User: The target is an immunity protein 63 domain-containing protein from Leptospira.

Target sequence: MKPNTIISQVKKKLQELNVSISISSNLEEEGLCVDKDFWGYYHFKYIERGKASTDRKTKDPNDIFYWLYQSATFENACKYELIHRIEKQDFRRILFEKQLSLLKSIGIEYYERRKKEISDTLVNYPYSDSV

Starting minibinder: MKKERALELLNEIEREFRKLSRAKKPSAKNRARRRIDRLIEELAEILEDKGVIGLLIEAGDSVNLPAAKFYFKRLIEELN

Modelled complex:
């Protein structure tokens, strides 16, 4: 599957949920970027200041769908938490709950994958509410 | 000033994560990670929320670093 096809499908789905995503169309624009190399590997990157700051490689287009959805919903959830902040509660509670809710609306497979990632993070960095 | 120090820390954390992402030698990676840990711990103390540590550690080594920076910048601007 071509990278532009993946991005177009992701944008359409996110638009249905009123979730924005920042996609770089060239090295001078900041945002997410997906390339496919000559060997069939997808490269998932973030472009800033004319350079790719991160590069994840995969042959599986489902990883690219997930990473795009995960990044867009993460940013949306950050903005959501800023508005709905609960004092003396670990801010990650609202943030992660919002992200998971959005991902579940997109597809159960994305929800499950992110839920596992969050669970793994909480093993090392458990929630810490102030009392 | 807590606000000014917190913004300074956030910018330093971002710079160290960029160094980490570009570092090729293990020694440079270790040095950047040690600095990141200390900077994040200080920021978490200023924000009085240890959730900062978990979020920045997860987001910083990913494409989510810019969104996380924006988020924390807004939190810091609400201080005092």
């Amino acid at each position: 599957m071509k990278p532009n096809t993946i991005i177009s499908q992701v944008k359409k789905k996110l638009q249905e949920l009123n979730v924005s995503i920042s996609i770089s169309s060239n090295l001078e624009e900041e945002g997410l970027c997906v390339d496919k190399d000559f060997w069939g590997y997808y490269h998932f990157k973030y472009i800033e200041r004319g350079k790719a700051s991160t590069d994840r490689k995969t042959k599986d287009p489902n990883d690219i769908f997930y990473w795009l959805y995960q990044s867009a919903t993460f940013e949306n959830a950050c903005k959501y938490e800023l508005i709905h902040r609960i004092e003396k509660q670990d801010f990650r509670r609202i943030l992660f709950e919002k992200q998971l809710s959005l991902l579940k609306s997109i597809g159960i497979e994305y929800y499950e994958r992110r839920k596992k990632e969050i669970s793994d993070t909480l093993v090392n960095y458990p929630y810490s509410d102030s009392v | 000033m807590k606000k000014e120090r917190a913004l300074e820390l956030l910018n330093e954390i971002e710079r160290e994560f960029r160094k980490l992402s570009r570092a090729k030698k293990p020694s440079a990676k270790n040095r950047a990670r040690r600095r990141i840990d200390r900077l994040i711990e200080e920021l978490a103390e200023i924000l009085e929320d240890k959730g900062v540590i978990g979020l920045l550690i997860e987001a910083g080594d990913s494409v989510n670093l810019p969104a996380a920076k924006f988020y924390f910048k807004r939190l810091i601007e609400e201080l005092n």

Advisor: Every structure here is predicted, and every binding outcome is inferred from those structures, not measured.

User: The first trial combines p.Arg18Gln, p.Ile57Met and p.Ala68Tyr. Binder Arg18 forms a salt bridge with target Glu48, Ile57 rests on target Tyr125, and Ala68 grazes target Phe74. Do these mutations render the binder less effective in the predictions?

Advisor: Yes, far less effective. Gln18 loses the salt bridge and only brushes target Ser53, while the other two keep their partners. The lost charge pair may matter, but no mutation is isolated.

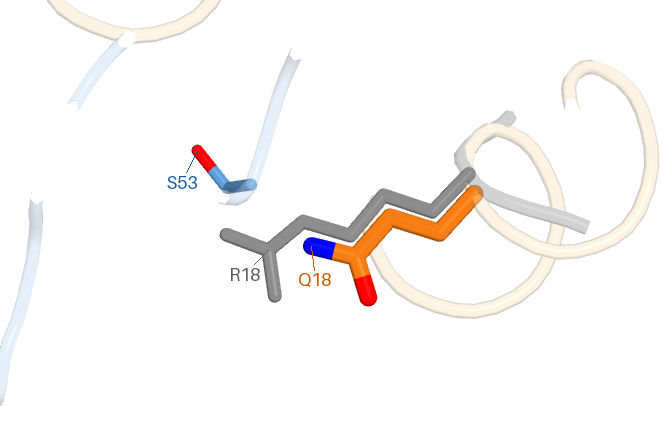
p.Arg18Gln near target Ser53, with the old binder laid onto the new pose (old side chain gray, new orange, target residues blue). Only one of the repeated predictions is pictured each time, with dashes for its possible hydrogen bonds; only those that persist from model to model count as bonds in the text.

User: Next come p.Glu58Tyr, p.Phe72Met and p.Arg74Lys. Glu58 pairs with target Arg114 and hydrogen-bonds to target Thr121; Phe72 and Arg74 touch target Phe91 and Leu82, respectively. Is this variant predicted to bind more tightly than the start?

Advisor: No, much less tightly. Tyr58 lies against target Thr121 without either polar bond, and Met72 and Lys74 make no lasting contact. Any of these losses could contribute.

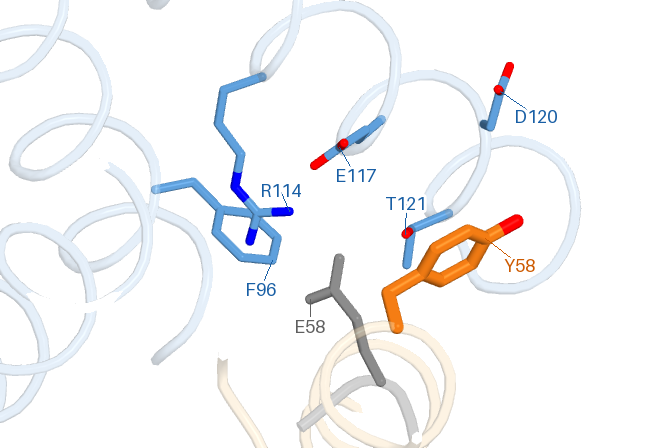
p.Glu58Tyr with target Phe96, Arg114 and Thr121.

User: Binder Glu48 grazes target Ser130, loop residue Val63 nestles among target Leu32, Phe44, Tyr46 and Thr54, and Phe72 meets target Phe91. Would p.Glu48Arg, p.Val63Lys and p.Phe72Met be a step backward?

Advisor: Yes, predicted binding worsens greatly. Arg48 and Met72 have no stable partner, and Lys63 touches only target Thr54 and Arg56. A charged side chain probably suits valine's largely hydrophobic patch poorly.

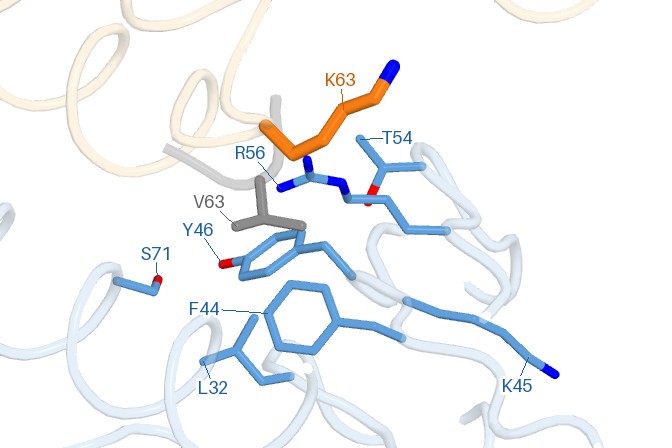
p.Val63Lys with target Leu32, Phe44, Tyr46, Thr54 and Arg56.

User: Ala59 skims target Phe74, Ala67 sits against target Phe74 and Glu75, and Phe72 touches target Phe91. Do p.Ala59Ser, p.Ala67Arg and p.Phe72Gln strengthen or weaken the modelled complex?

Advisor: They weaken it greatly, although Arg67 gains a hydrogen bond to target Ser71 and a salt bridge to target Glu75. Gln72 scarcely reaches target Phe91 and binder Val52 leaves it, so lost hydrophobic contact may outweigh the new bonds.

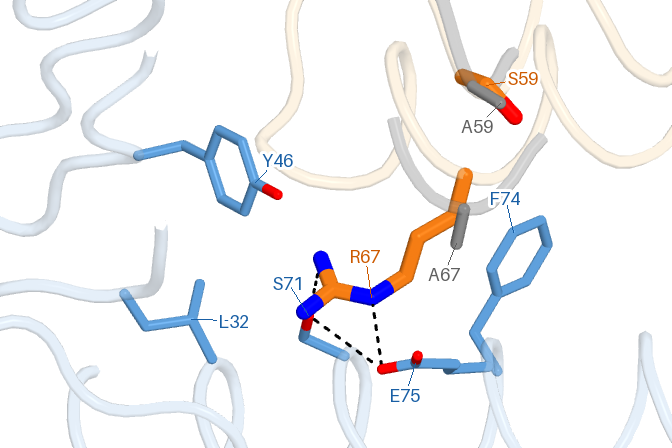
p.Ala67Arg and p.Ala59Ser with target Ser71, Phe74 and Glu75.

User: Assess whether p.Ala59Ser, p.Ala67Leu and p.Tyr71Gln are likely to gain or lose affinity. Both alanines border target Phe74. Tyr71, in helix 4, contacts target Cys78, Leu82 and Phe91 and hydrogen-bonds to target Glu81 and Arg85.

Advisor: Likely to lose affinity. Leu67 adds contacts with target Tyr46 and Ser71, but Gln71 no longer reaches target Phe91 or Arg85. Glutamine probably cannot replace both tyrosine's ring and its hydroxyl.

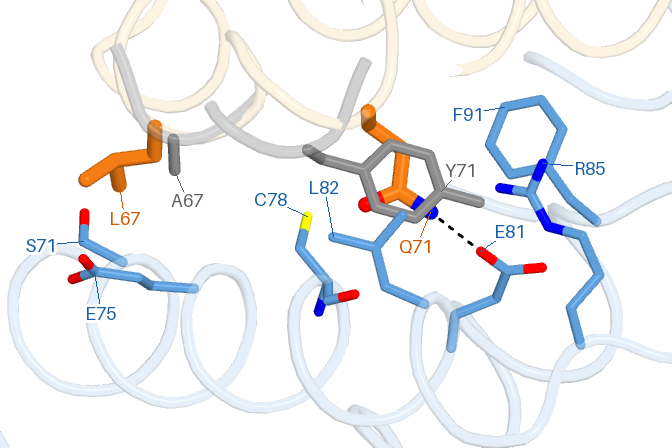
p.Tyr71Gln and p.Ala67Leu with target Glu75, Glu81, Arg85 and Phe91.

User: Val52 touches target Phe91, Ala59 skims target Phe74, and Val63 occupies the patch around target Phe44. Do p.Val52Ile, p.Ala59Met and p.Val63Tyr make predicted binding less effective?

Advisor: Yes, far less effective. The binder cannot be placed reliably on the target, so no contacts explain the result. All three side chains grow, making crowding a possibility.

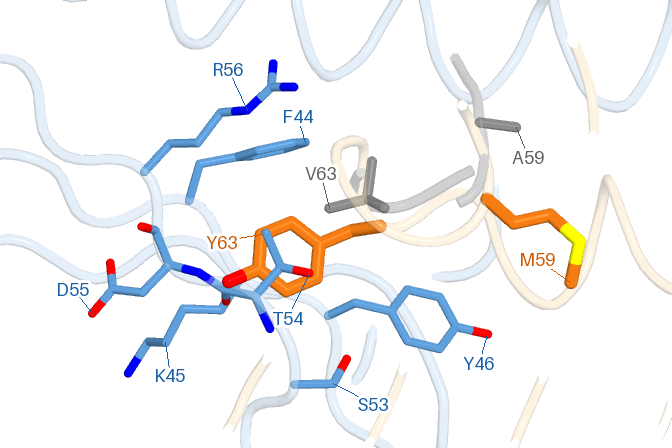
p.Val63Tyr and p.Ala59Met laid onto the earlier design's pose, with target Phe44, Tyr46 and Thr54.

User: Ile57, in helix 3, leans on target Tyr125. Is the p.Ile57Val variant expected to bind more tightly than the start?

Advisor: No, about as tightly, so the start remains the best design so far. Valine keeps the contact, suggesting that isoleucine's extra carbon adds little.

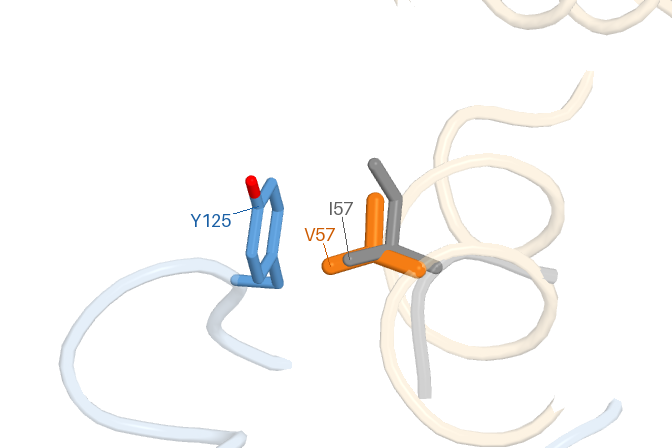
p.Ile57Val with target Tyr125.

User: Would p.Glu58Ala alone be a step backward? This is the helix 3 glutamate bonded to target Arg114 and Thr121.

Advisor: Yes, computed binding worsens sharply. Ala58 touches target Phe96 but makes neither bond, the binder shifts, and its Arg18 separates from target Glu48. The acid probably helps anchor the binder's position.

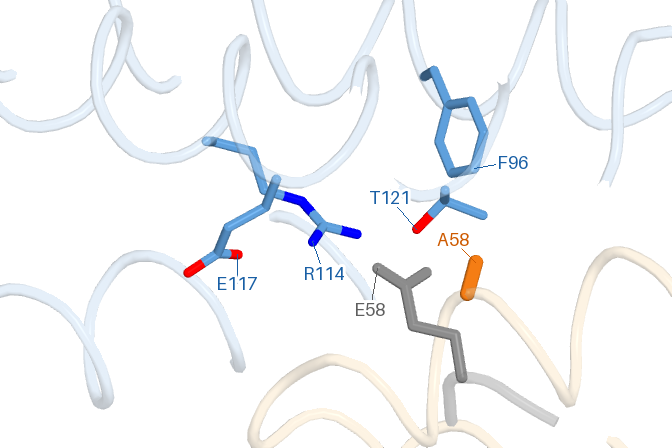
p.Glu58Ala with target Phe96, Arg114 and Thr121.

User: Does p.Ile57Leu, at the contact with target Tyr125, strengthen or weaken the predicted complex?

Advisor: It strengthens it, and this becomes the best design so far. Leu57 touches the same tyrosine, so the contacts do not explain the gain; its different branching may fit the ring better.

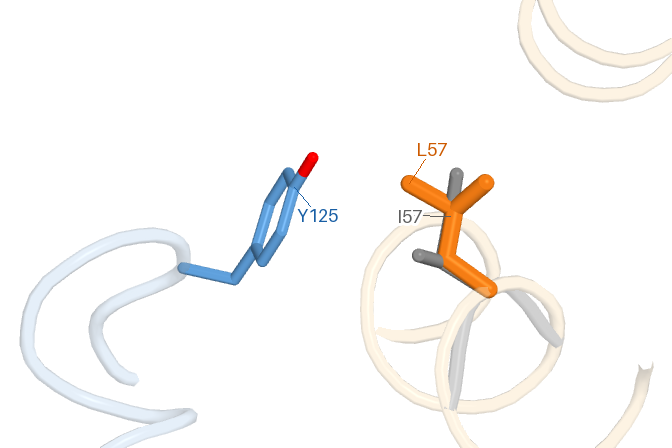
p.Ile57Leu with target Tyr125.

User: Pro66, early in helix 4, lies against target Tyr46. Assess whether p.Pro66Met is likely to gain or lose affinity.

Advisor: Likely to lose affinity. Met66 keeps that contact, but binder Val63 leaves target Tyr46 and Thr54, and binder Asn64 loses its hydrogen bond to target Ser71. Proline's rigidity may hold the preceding loop in place.

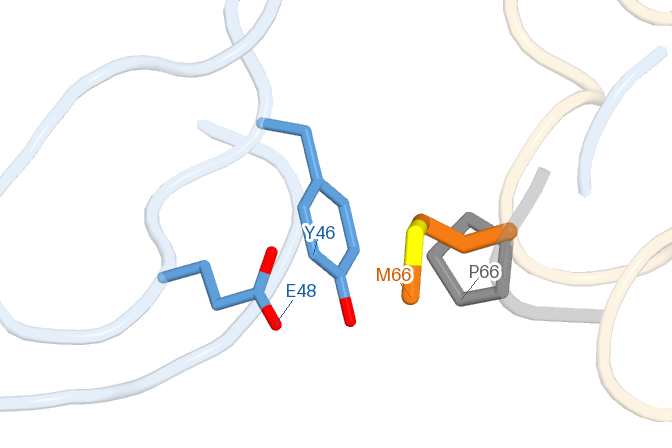
p.Pro66Met with target Tyr46 and Glu48.

User: Arg18 pairs with target Glu48, and Glu58 with target Arg114. Leu55, in helix 3, sits among target Phe74, Phe91, Arg92 and Phe96. Do p.Arg18Lys, p.Leu55Phe and p.Glu58Asp render the binder less effective?

Advisor: No, it is predicted to be more effective, and all three carry forward. Phe55 also reaches target Leu95, and Asp58 keeps the salt bridge despite nearby target Glu117. Lys18 trades its charge pair for contact with target Ser53. A larger ring plausibly fills the aromatic pocket better, though this trial cannot assign credit.

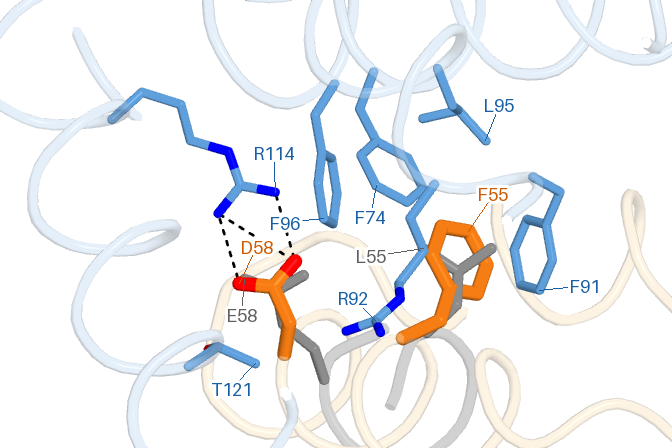
p.Leu55Phe and p.Glu58Asp with target Phe74, Phe91, Leu95, Phe96 and Arg114.

User: Phe55 now occupies that pocket, Leu57 touches target Tyr125, and Phe70 has no stable target contact. With p.Phe55Leu, p.Leu57Asn and p.Phe70His, is predicted binding tighter than for the best design so far?

Advisor: No, much looser. Leu55 keeps the same neighbors, Asn57 adds a hydrogen bond to target Tyr125, and His70 stays uninvolved. The contacts offer no clear explanation, though less hydrophobic surface may be buried.

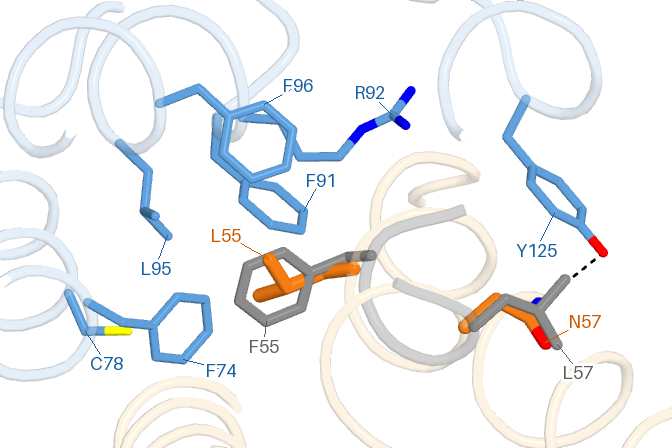
p.Phe55Leu and p.Leu57Asn with target Phe74, Phe91, Phe96 and Tyr125.

User: Would p.Lys50Pro, p.Phe55Leu and p.Ala67Asp be a step backward? Lys50 grazes target Ser128, Phe55 sits in the aromatic pocket, and Ala67 meets target Phe74 and Glu75.

Advisor: Yes, modelled binding worsens greatly. Pro50 and Leu55 retain those partners. Asp67 hydrogen-bonds to target Ser71 but puts negative charge beside target Glu75. Repulsion and a less filled pocket could both contribute.

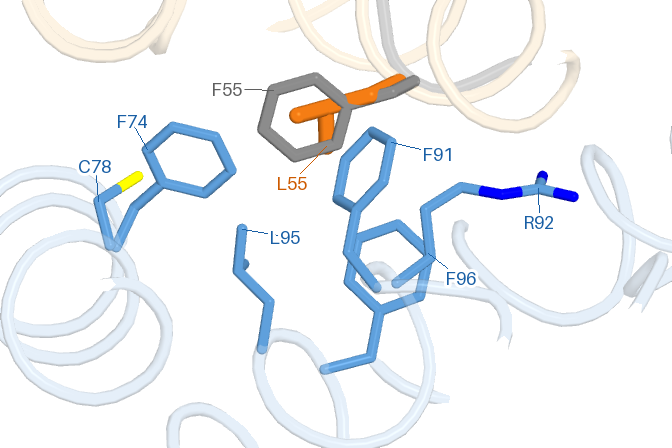
p.Phe55Leu with target Phe74, Phe91, Leu95 and Phe96.

User: Do p.Phe55Leu, p.Leu57Phe and p.Asp58Glu strengthen or weaken the complex? The current residues meet the target's aromatic pocket, Tyr125 and Arg114, respectively.

Advisor: They are predicted to weaken it greatly. Glu58 keeps the salt bridge and hydrogen-bonds to target Thr121, but Phe57 only skims target Tyr125, and Leu55 puts less bulk in the pocket. Poorer hydrophobic fit is a plausible cause.

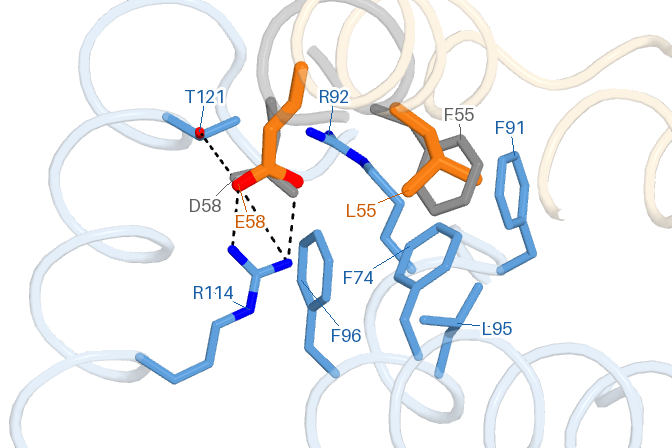
p.Phe55Leu and p.Asp58Glu with target Phe91, Phe96, Arg114 and Thr121.

User: Ile40, in helix 2, has no lasting target contact, while Gly51 and Ser62 make backbone hydrogen bonds to target Arg92 and Arg56, respectively. Assess whether p.Ile40Ala, p.Gly51Ala and p.Ser62Thr are likely to gain or lose affinity.

Advisor: Likely to gain affinity, and all three are kept. Ala51 exchanges its hydrogen bond for contact with target Phe91, Thr62 retains its bond, and binder Leu75 leaves target Leu82 and Arg85. Alanine may steady helix 3 while adding nonpolar contact, but its effect is not isolated.

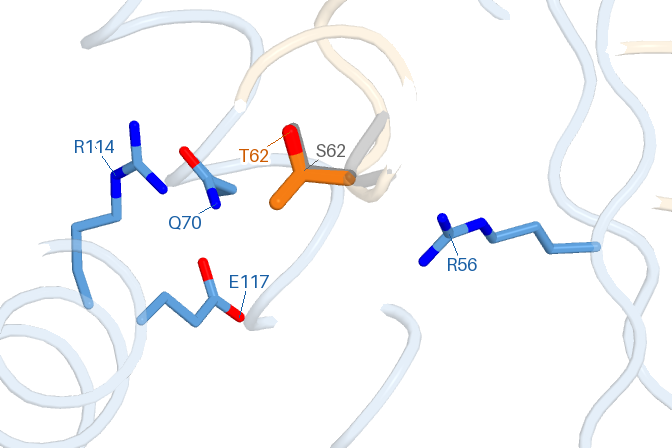
p.Ser62Thr with target Arg56, Gln70, Arg114 and Glu117.

User: Arg74, in helix 4, rests against target Leu82. Does p.Arg74Glu make predicted binding less effective?

Advisor: No, about equally effective, and Arg74 stays. Glu74 touches the same leucine, suggesting that this contact depends on the side chain's carbons more than its charge.

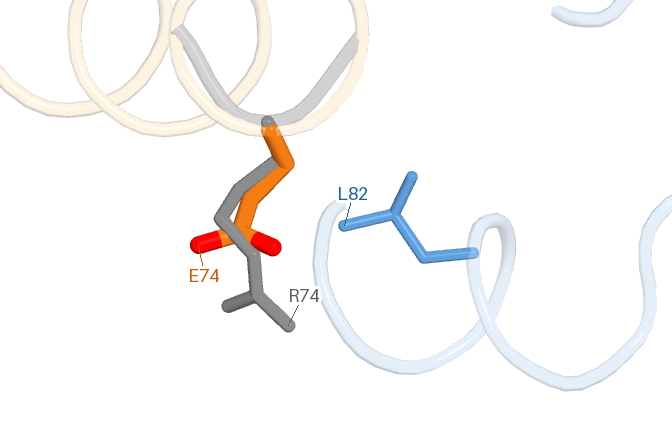
p.Arg74Glu with target Leu82.

User: Loop residue Asn64 hydrogen-bonds to target Gln70 and touches target Phe74. Is p.Asn64Tyr expected to bind more tightly than the best design so far?

Advisor: No, far less tightly. Tyr64 instead meets target Leu32, Tyr46 and Ser71, and binder Lys69 loses a salt bridge with target Glu48. The ring is probably too large for the spot where asparagine bonds.

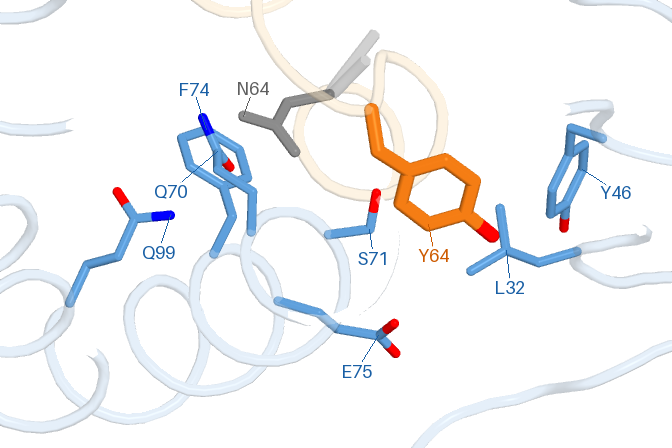
p.Asn64Tyr with target Leu32, Tyr46, Gln70, Ser71 and Phe74.

User: Binder Lys3, Glu41 and Lys50 currently make no stable target contact. Would p.Lys3Arg, p.Glu41Lys and p.Lys50Pro be a step backward?

Advisor: No, the prediction is more like standing still, and none is kept. Only Pro50 reaches the target, brushing its Ser128, so these changes probably lie too far from the main contacts to matter.

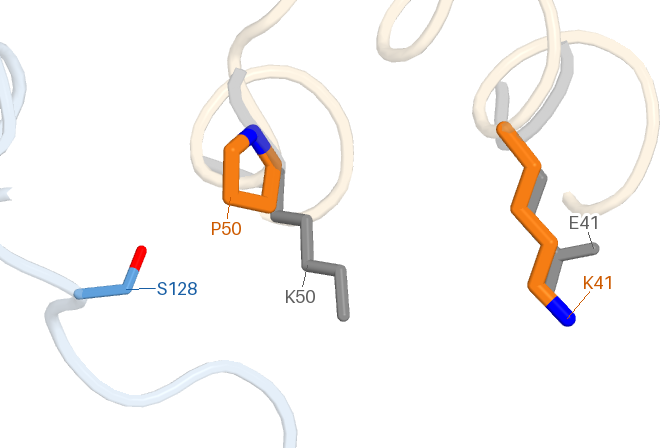
p.Lys50Pro and p.Glu41Lys with target Ser128.

User: Which design is best overall, and what does this target want?

Advisor: The best design carries p.Arg18Lys, p.Ile40Ala, p.Gly51Ala, p.Leu55Phe, p.Ile57Leu, p.Glu58Asp and p.Ser62Thr. It is predicted to bind far better than the start, with a confidently modelled interface.

Its sequence: MKKERALELLNEIEREFKKLSRAKKPSAKNRARRRIDRLAEELAEILEDKAVIGFLLDAGDTVNLPAAKFYFKRLIEELN

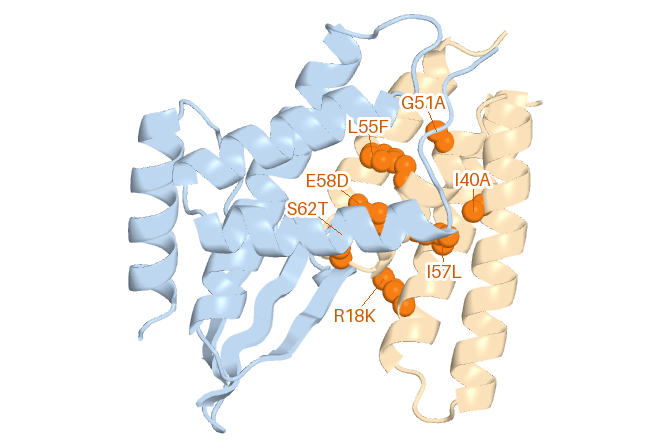
The whole final complex, with the target pale blue, the binder pale orange and side chains that differ from the start as orange spheres.

The predictions favor a hydrophobic helix 3 with an acidic anchor: Phe55 among target Phe74, Phe91, Leu95 and Phe96, Ala51 against target Phe91, Leu57 on target Tyr125, and an acid at 58 paired with target Arg114. Single mutations support the choices at 57 and 58, while those at 51 and 55 rest on combined changes.

In the binder's loop and helix 4, they favor hydrophobic Val63, compact Asn64 bonded to target Gln70, rigid Pro66, small Ala67, and Tyr71 bonded to target Glu81 and Arg85. Of these, only 64 and 66 are tested alone. Binder position 74 tolerates a charge reversal.

The predictions disfavor removing the acid at 58, putting a large ring at 64 or replacing Pro66 with methionine. Less certainly, they disfavor shrinking Phe55, polar or aromatic residues at 57, and charge or bulk at 63 and 67. An added polar bond appears to be poor compensation for lost hydrophobic fit on this target.